# Redesigning a nanobody against an ABM domain-containing protein

The target was an ABM domain-containing protein from Nocardiopsaceae.

Target sequence: MNPVALVISIRVLPGRRDAFLRGISRNAANALRHEPGCRRFDVVGDPTDENAFWVYEVFADEDALAAHRRTPHFLRWQREKAELVVPDSQVDRLGPLLVGGA

Starting nanobody, numbered sequentially along the chain: QVQLVESGGGLVQPGGSLRLSCAASGSIFSISYMGWYRQAPGKQRELVAHILDGDGIDYADSVKGRFTISRDNAKNTVYLQMNSLKPEDTAVYYCNEQYRELLSPFFKVWLLKTSWGQGTQVTVSS

Here is the predicted structure of the unmutated complex.
């Protein structure tokens, strides 16, 4: 029916910002290149807090999101992220994409 | 909150084997990402192996072919079989769990939770 959007808020440990951006960039690039169900993967910074980020991901459906979470690039990113993010700081919000941008 | 208890570390000669265990309690074990990390003195902690729900397994290049991660969902336990051990494998080994805690089923909101064990020492020495 509608694509699903995943909106993530996340905080990065002091001194880990560059490593976080490198790692999530690899995950995003692999998702967009290799997953037919991944439609969008954006990382947005907070201008008032260099270690706070929003991640905006769009998948064709919930099955595509589940498939993403079993890929080798996601599993690699998930394990790298364990050393980079503030514990318990990542909140995932999932909803239908009702109005899409270009 | 998940509680993680590692065991199975010890002193072993080069070429030997050890099996680490990580018992989880309070976990939704079957849908969690479990991993083993290690930290040698004076070095940063690094990934060793990672597993999701019995598949989706990944290893650090330095341990491929020598280490095997597995999980027993009935016992809420993840294992690391370490064969052909080398002095460079000497480290404290930590179990890690990442899972999504459902905060709102109606709004479909999850909090990504991370738990670490206290570690178990592995020493490989001639």
């Amino acid at each position: 029916m509608n694509p699903v959007a995943l909106v993530i808020s996340i905080r990065v440990l002091p001194g880990r910002r560059d490593a976080f951006l490198r790692g999530i960039s690899r995950n995003a690039a692999n998702a967009l290149r290799h997953e037919p169900g991944c439609r969008r993967f954006d990382v947005v910074g907070d201008p008032t807090d260099e270690n706070a980020f929003w991640v905006y991901e769009v998948f064709a459906d919930e099955d595509a999101l589940a498939a993403h979470r079993r890929t080798p690039h996601f599993l690699r990113w998930q394990r790298e992220k364990a050393e980079l993010v503030v514990p318990d700081s990542q909140v995932d919000r999932l909803g239908p994409l009702l109005v899409g941008g270009a | 909150q998940v509680q993680l208890v590692e065991s199975g570390g010890g002193l072993v000669q080069p070429g030997g084997s050890l099996r680490l265990s990580c018992a989880a309690s309070g976990s939704i074990f079957s849908i969690s990402y479990m991993g083993w990390y290690r930290q040698a003195p004076g070095k940063q902690r690094e990934l060793v192996a990672h597993i999701l729900d019995g598949d989706g397994i990944d290893y650090a290049d330095s341990v491929k072919g020598r280490f095997t991660i597995s999980r027993d969902n009935a016992k809420n336990t993840v294992y690391l079989q370490m064969n052909s051990l080398k002095p460079e494998d000497t480290a404290v080994y930590y179990c890690n769990e990442q899972y999504r805690e459902l905060l709102s089923p109606f709004f479909k909101v999850w909090l990504l939770k991370t738990s670490w064990g206290q570690g178990t020492q592995v020493t490989v020495s001639s």

All structures and changes in binding described here were computed, and none was checked by measurement.

## Step 1

The starting nanobody, the first reference, received arginine in place of Gly56 (CDR2), tyrosine in place of Phe107 and methionine in place of Leu112 (both CDR3). Gly56 and Phe107 only grazed the target, while Leu112 lay against target Gln90, their backbones hydrogen-bonded.

The modelled interface was essentially unchanged, and the reference stayed. Met112 additionally reached target Asp92. Arg56 hydrogen-bonded to the backbone of target Arg70, but their like charges may have offset any gain.

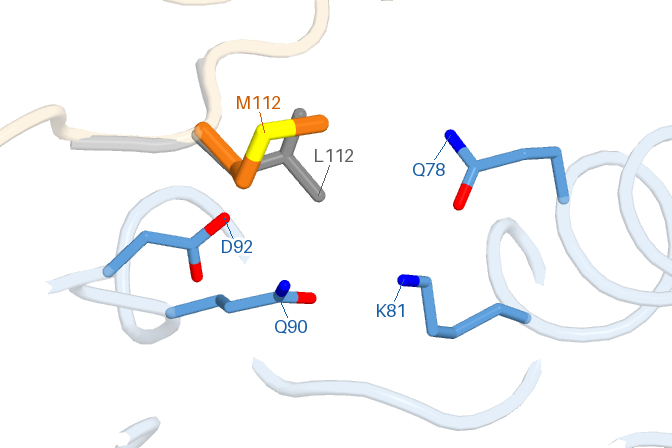
Methionine in place of Leu112 near target Gln90 and Asp92, with the old side chain gray, the new one orange and target residues blue. The close-ups each come from a single predicted structure, whose polar contacts are dashed; the discussion ignores those that don't recur across predictions.

## Step 2

Proline went in place of Tyr59, threonine in place of Leu111 and serine in place of Lys113. Tyr59, in CDR2, brushed target Arg79. Both CDR3 residues rested on target Asp88, Lys113 through a salt bridge.

These swaps were predicted to destabilize the complex greatly and were dropped. No reliable binding arrangement emerged. Shorter side chains may have lost hold of Asp88, or proline may have distorted the backbone.

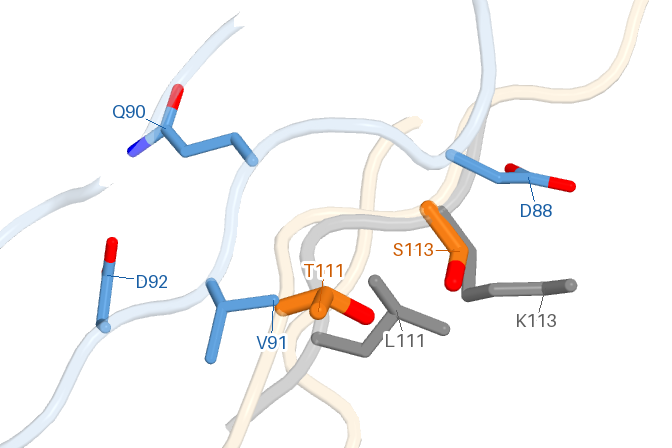
Threonine in place of Leu111 and serine in place of Lys113 near target Asp88, overlaid on the reference.

## Step 3

CDR3 took glycine in place of Asn96, which skimmed target Ala82, and tryptophan in place of Leu112, the partner of target Gln90.

The modelled interface improved greatly, making this the reference. Trp112 kept the Gln90 contacts and added a hydrogen bond to target Asp92, which leucine's side chain cannot offer. Gly96 made no lasting contact, but the framework shifted: Gln44 bonded to target Arg16, and Tyr37 left target Arg79. Either swap could have contributed.

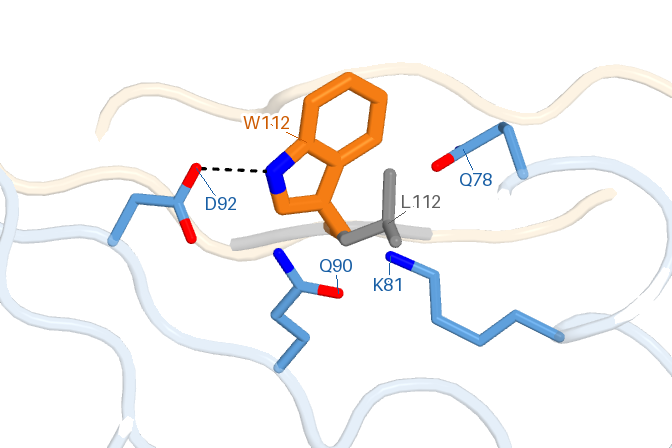
Tryptophan in place of Leu112, with target Gln78, Lys81, Gln90 and Asp92.

## Step 4

The swaps were aspartate in place of Ile31, tryptophan in place of Asp58, isoleucine in place of Lys113 and lysine in place of Thr114. Ile31 (CDR1) was peripheral, and Asp58 (CDR2) formed salt bridges with target Arg76 and Arg79. Lys113 leaned on target Asp88, to which the Thr114 backbone hydrogen-bonded.

The modelled interface deteriorated sharply, and the reference stood. The variant could not be placed dependably. Removing an acid from between two arginines was one plausible cause.

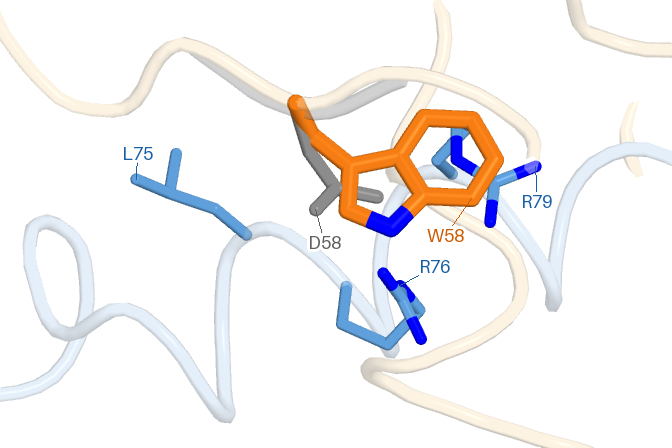
Tryptophan in place of Asp58 near target Leu75, Arg76 and Arg79, overlaid on the reference.

## Step 5

This variant carried methionine in place of Gly56, leucine in place of Phe107, isoleucine in place of Leu111 and lysine in place of Thr114. The first two old residues hardly met the target, whereas the others contacted target Asp88.

Strong destabilization was predicted, so nothing was kept. With the binding position uncertain, contacts offered no explanation, although Lys114 had also appeared in step 4.

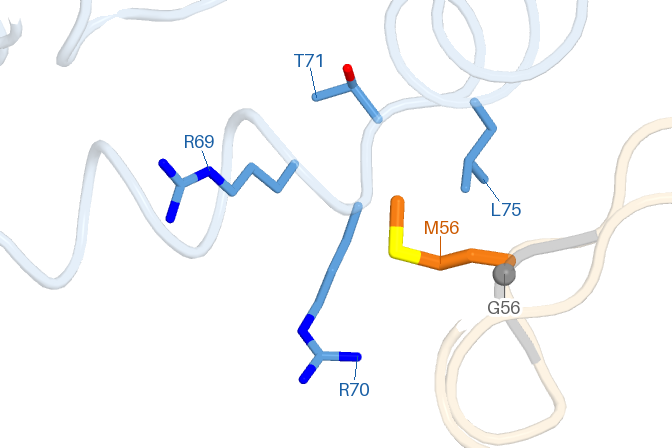
Methionine in place of Gly56 near target Arg70 and Leu75, overlaid on the reference.

## Step 6

CDR2 received glutamate in place of Ile57 and arginine in place of Tyr59, both marginal contacts on the target's Leu75–Arg79 stretch. CDR3 received methionine in place of Phe107, near target Leu94, and asparagine in place of Thr114, bonded to target Asp88.

The modelled interface deteriorated severely, leaving the reference intact. Asn114 lost the hydrogen bond, and binder Asp58 lost its salt bridge to target Arg76. Arg59 found no stable partner, perhaps because it was repelled by the target's arginines.

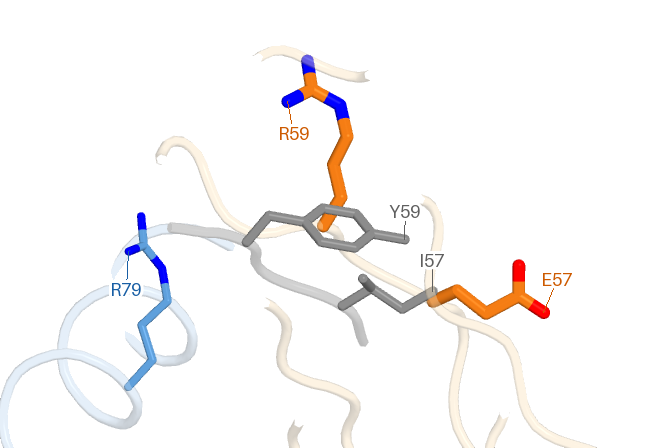
Arginine in place of Tyr59 and glutamate in place of Ile57, with target Arg79.

## Step 7

Serine in place of Ile31 and in place of Tyr33 accompanied tyrosine in place of Asp58 and in place of Phe107. Tyr33 (CDR1) nestled against target Phe74, Leu75 and Gln78 and bonded to the target's Arg69 backbone. Asp58 held its arginine pair, and the others were peripheral.

The set was predicted to destabilize the complex heavily and was discarded. No credible arrangement resulted. Serine presumably could not cover the hydrophobic patch beneath Tyr33, and tyrosine lacked the charge of Asp58.

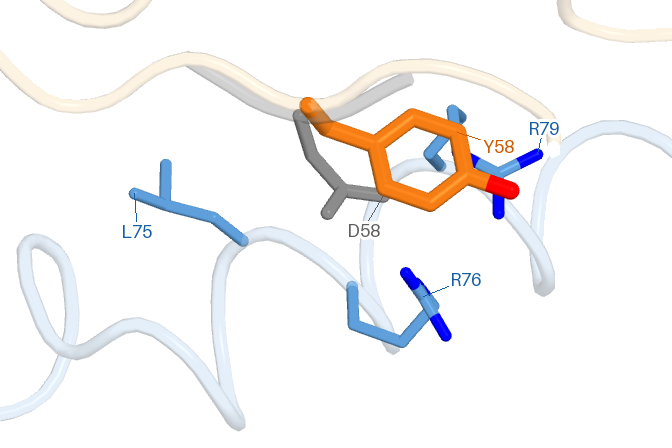
Tyrosine in place of Asp58 near target Leu75, Arg76 and Arg79, overlaid on the reference.

## Step 8

Next came glycine in place of Tyr33, alanine in place of Asp58, histidine in place of Trp112 and arginine in place of Lys113. The old residues engaged target Phe74, Arg79, Asp92 and Asp88, respectively, among others.

The reference stayed, because the modelled interface deteriorated drastically. The variant had no well-defined position. Shrinking three interface side chains together probably removed too much contact.

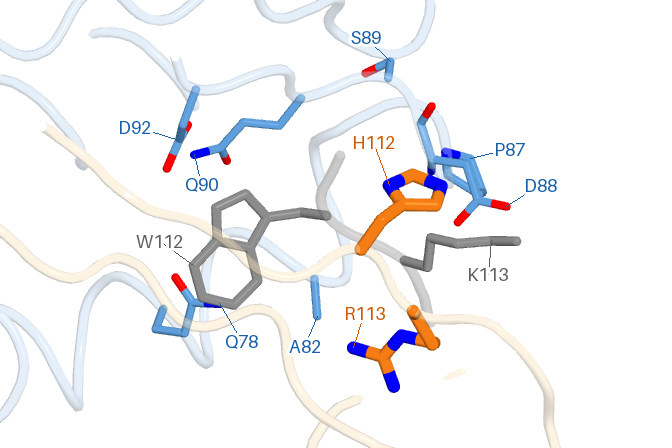
Histidine in place of Trp112 and arginine in place of Lys113 near target Asp88, Gln90 and Asp92, overlaid on the reference.

## Step 9

Tryptophan in place of Tyr59 was paired with tyrosine in place of Lys108. Tyr59 brushed target Arg76 and Arg79. Lys108 (CDR3) formed a salt bridge with target Glu62 and paired its backbone with target Leu94.

The pair was predicted to destabilize the complex substantially and was dropped. Placement became unreliable. Tyrosine could not supply the positive charge opposite Glu62, though bulk at position 59 may also have mattered.

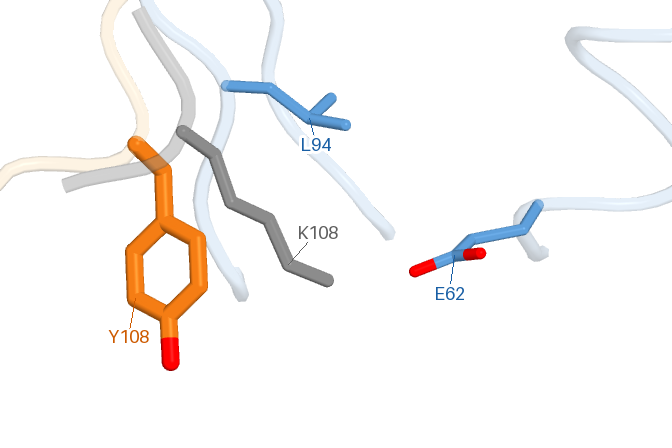
Tyrosine in place of Lys108, with target Glu62 and Leu94.

## Step 10

The binder received glycine in place of Asp55 (CDR2), leucine in place of Gln98 and isoleucine in place of Val109 (both CDR3). Asp55 had no consistent partner, Gln98 skimmed target Gln78 and Ala82, and Val109 lay against target Arg93.

The modelled interface deteriorated, so the reference held. Ile109 still touched Arg93, while binder Tyr33 lost target Gln78 and framework Leu47 lost hydrogen bonds. The swapped residues' own contacts did not explain the decline.

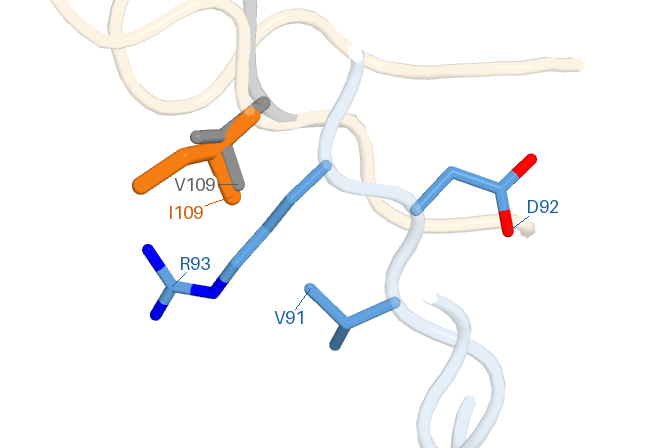
Isoleucine in place of Val109, with target Val91, Asp92 and Arg93.

## Step 11

This step combined alanine in place of Gly56, leucine in place of Gln98, arginine in place of Lys108 and tyrosine in place of Trp110. The first two old residues made only glancing contacts. Lys108 bridged to target Glu62, while Trp110 covered target Leu94 and paired its backbone with target Asp92.

The combination was predicted to stabilize the complex and became the reference. Ala56 settled against target Arg70 and Leu75, and Leu98 against target Gln78. Arg108 preserved the salt bridge, and Tyr110 the backbone pairing. Added nonpolar contact probably helped. The Tyr33 and Leu47 losses of step 10 recurred, so they alone were unlikely to explain that decline.

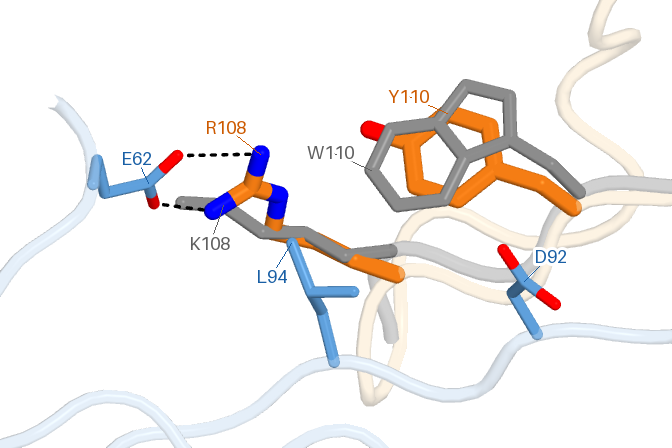
Arginine in place of Lys108 and tyrosine in place of Trp110, with target Glu62, Asp92 and Leu94.

## Step 12

CDR2 took glutamine in place of Leu52, glycine in place of Asp55 and serine in place of Tyr59, alongside tyrosine in place of Arg108. Leu52 grazed target Arg70, with which Asp55 now formed a salt bridge. The Tyr59 backbone bonded to target Arg79, and Arg108 bridged to target Glu62.

The modelled interface deteriorated steeply, and the swaps were dropped. No trustworthy arrangement remained, plausibly because both charge pairs were removed.

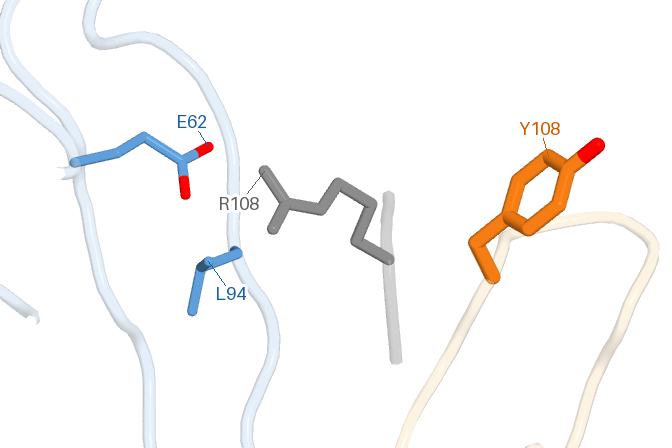
Tyrosine in place of Arg108 near target Glu62 and Leu94, overlaid on the reference.

## Step 13

CDR3 received leucine in place of Arg100, glutamate in place of Val109 and arginine in place of Leu111. Arg100 sat near the like-charged target Arg69, Val109 touched target Arg93, and Leu111 only skimmed target Asp88, Gln90 and Val91.

The modelled interface improved, giving a new reference. Leu100 removed the like-charge encounter, and Glu109 formed a salt bridge with Arg93. Arg111 lay along Asp88 and Val91, hydrogen-bonding to the Asp88 backbone. Better charge matching was the likely reason, though no swap was tested alone.

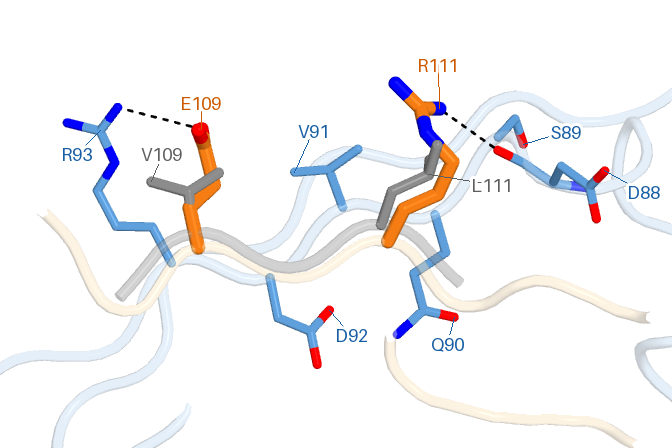
Glutamate in place of Val109 and arginine in place of Leu111, along target Asp88 through Arg93.

## Step 14

The swaps were tryptophan in place of Asp58, aspartate in place of Tyr59 and glutamine in place of Phe107. Asp58 contacted target Leu75 and Arg76 and bridged to target Arg79, which also bonded to the Tyr59 backbone. Phe107 now rested on target Arg93.

A large destabilization was predicted, and the reference stayed. Gln107 still met Arg93, but Trp58 merely leaned on Arg79 and Asp59 made no steady contact. Moving the acid along by one position apparently could not replace the salt bridge.

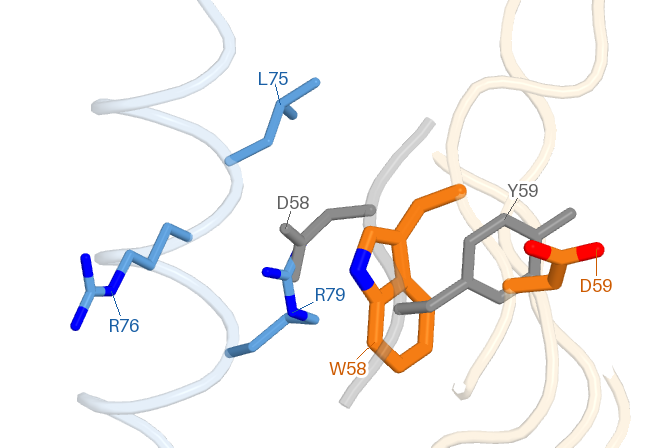
Tryptophan in place of Asp58 and aspartate in place of Tyr59, with target Leu75, Arg76 and Arg79.

## Step 15

This variant had glycine in place of Asp55, asparagine in place of Gly96, leucine in place of Phe107 and tryptophan in place of Tyr110. Asp55 bridged to target Arg70, Gly96 had no regular partner, Phe107 touched target Arg93, and Tyr110 engaged target Asp92 and Leu94.

The modelled interface deteriorated markedly, so none was retained. The Arg70 salt bridge vanished, Trp110 missed Leu94, and framework Gln44 released target Arg16. That bond had arrived with Gly96, suggesting a possible indirect role for the glycine.

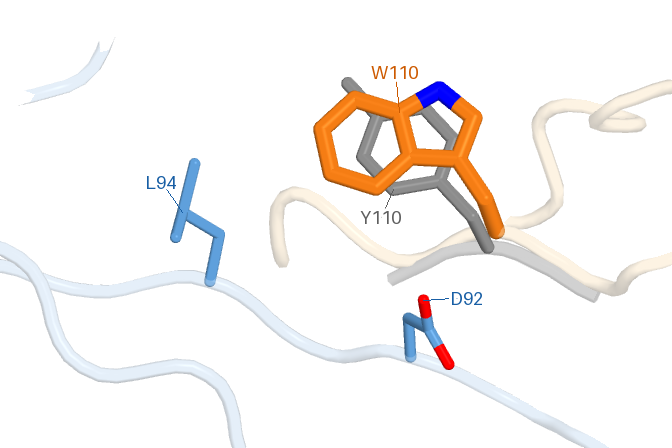
Tryptophan in place of Tyr110, with target Asp92 and Leu94.

## Step 16

CDR3 took tryptophan in place of Tyr110, proline in place of Trp112 and threonine in place of Lys113. Tyr110 and Trp112 paired their backbones with target Asp92 and Gln90, respectively, and Lys113 touched target Asp88.

These swaps were predicted to destabilize the complex severely and were dropped. The variant found no convincing position. Proline lacks a backbone NH and probably disrupted the strand pairing.

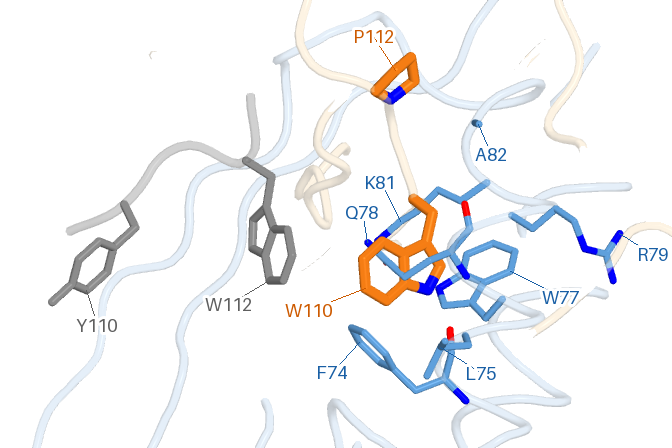
Tryptophan in place of Tyr110 and proline in place of Trp112 near target Phe74 and Gln78, overlaid on the reference.

## Step 17

Glutamine went in place of Tyr33, phenylalanine in place of Tyr59, leucine in place of Tyr110 and glutamate in place of Trp112. The tyrosines contacted target Phe74 and Leu75, Arg79, and Leu94, respectively, while Trp112 hydrogen-bonded to target Asp92.

The modelled interface deteriorated greatly, and the reference remained. Placement was again doubtful. Lost aromatic surface and an acid facing Asp92 were both plausible causes.

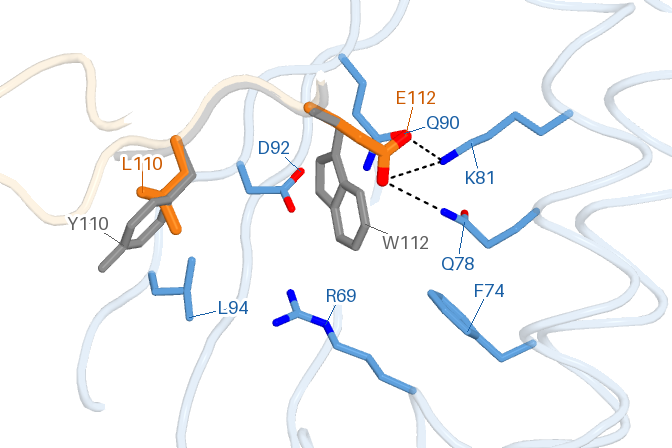
Glutamate in place of Trp112 and leucine in place of Tyr110, with target Gln90, Asp92 and Leu94.

## What the predictions favor

The best design came from step 13 and included the swaps of steps 3 and 11. Its modelled interface was confidently placed and greatly improved over the start.

Final sequence: QVQLVESGGGLVQPGGSLRLSCAASGSIFSISYMGWYRQAPGKQRELVAHILDGDAIDYADSVKGRFTISRDNAKNTVYLQMNSLKPEDTAVYYCGELYLELLSPFFREYRWKTSWGQGTQVTVSS

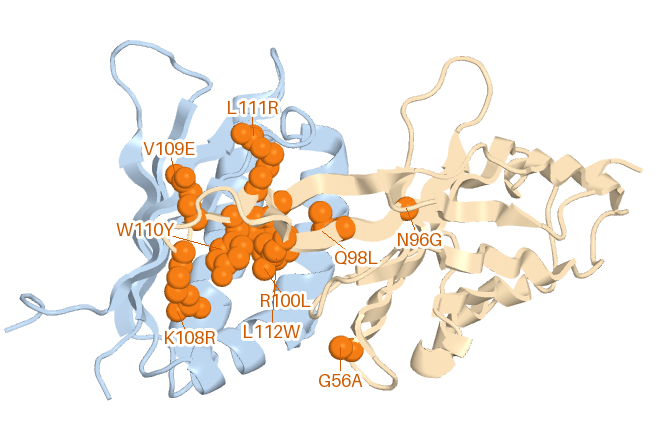
The final complex, with the target pale blue, the binder pale orange and side chains that differ from the start as orange spheres.

Because swaps always came in groups, preferences at single positions are inferences. Along the target's Gln90–Leu94 stretch, the predictions favor backbone pairing through binder positions 108, 110 and 112. They favor a positive side chain at 108 for target Glu62, glutamate at 109 for target Arg93, an aromatic ring at 110, and tryptophan at 112 for target Gln90 and Asp92. Binder Arg111, Lys113 and Thr114 suit the loop around target Asp88.

On the target's helices, they favor binder Tyr33 over Phe74 and Leu75, with acids at 55 and 58 facing Arg70 and Arg79. A small alanine fits at binder position 56, and a neutral residue at 100 avoids repelling target Arg69. Binder Tyr59 and Gly96 are worth keeping, since every variant that replaced either was predicted to bind less well.

The things to avoid are removing those charge partners, setting like charges together, shrinking the aromatic side chains at binder positions 33 and 112, and putting proline into the paired strand.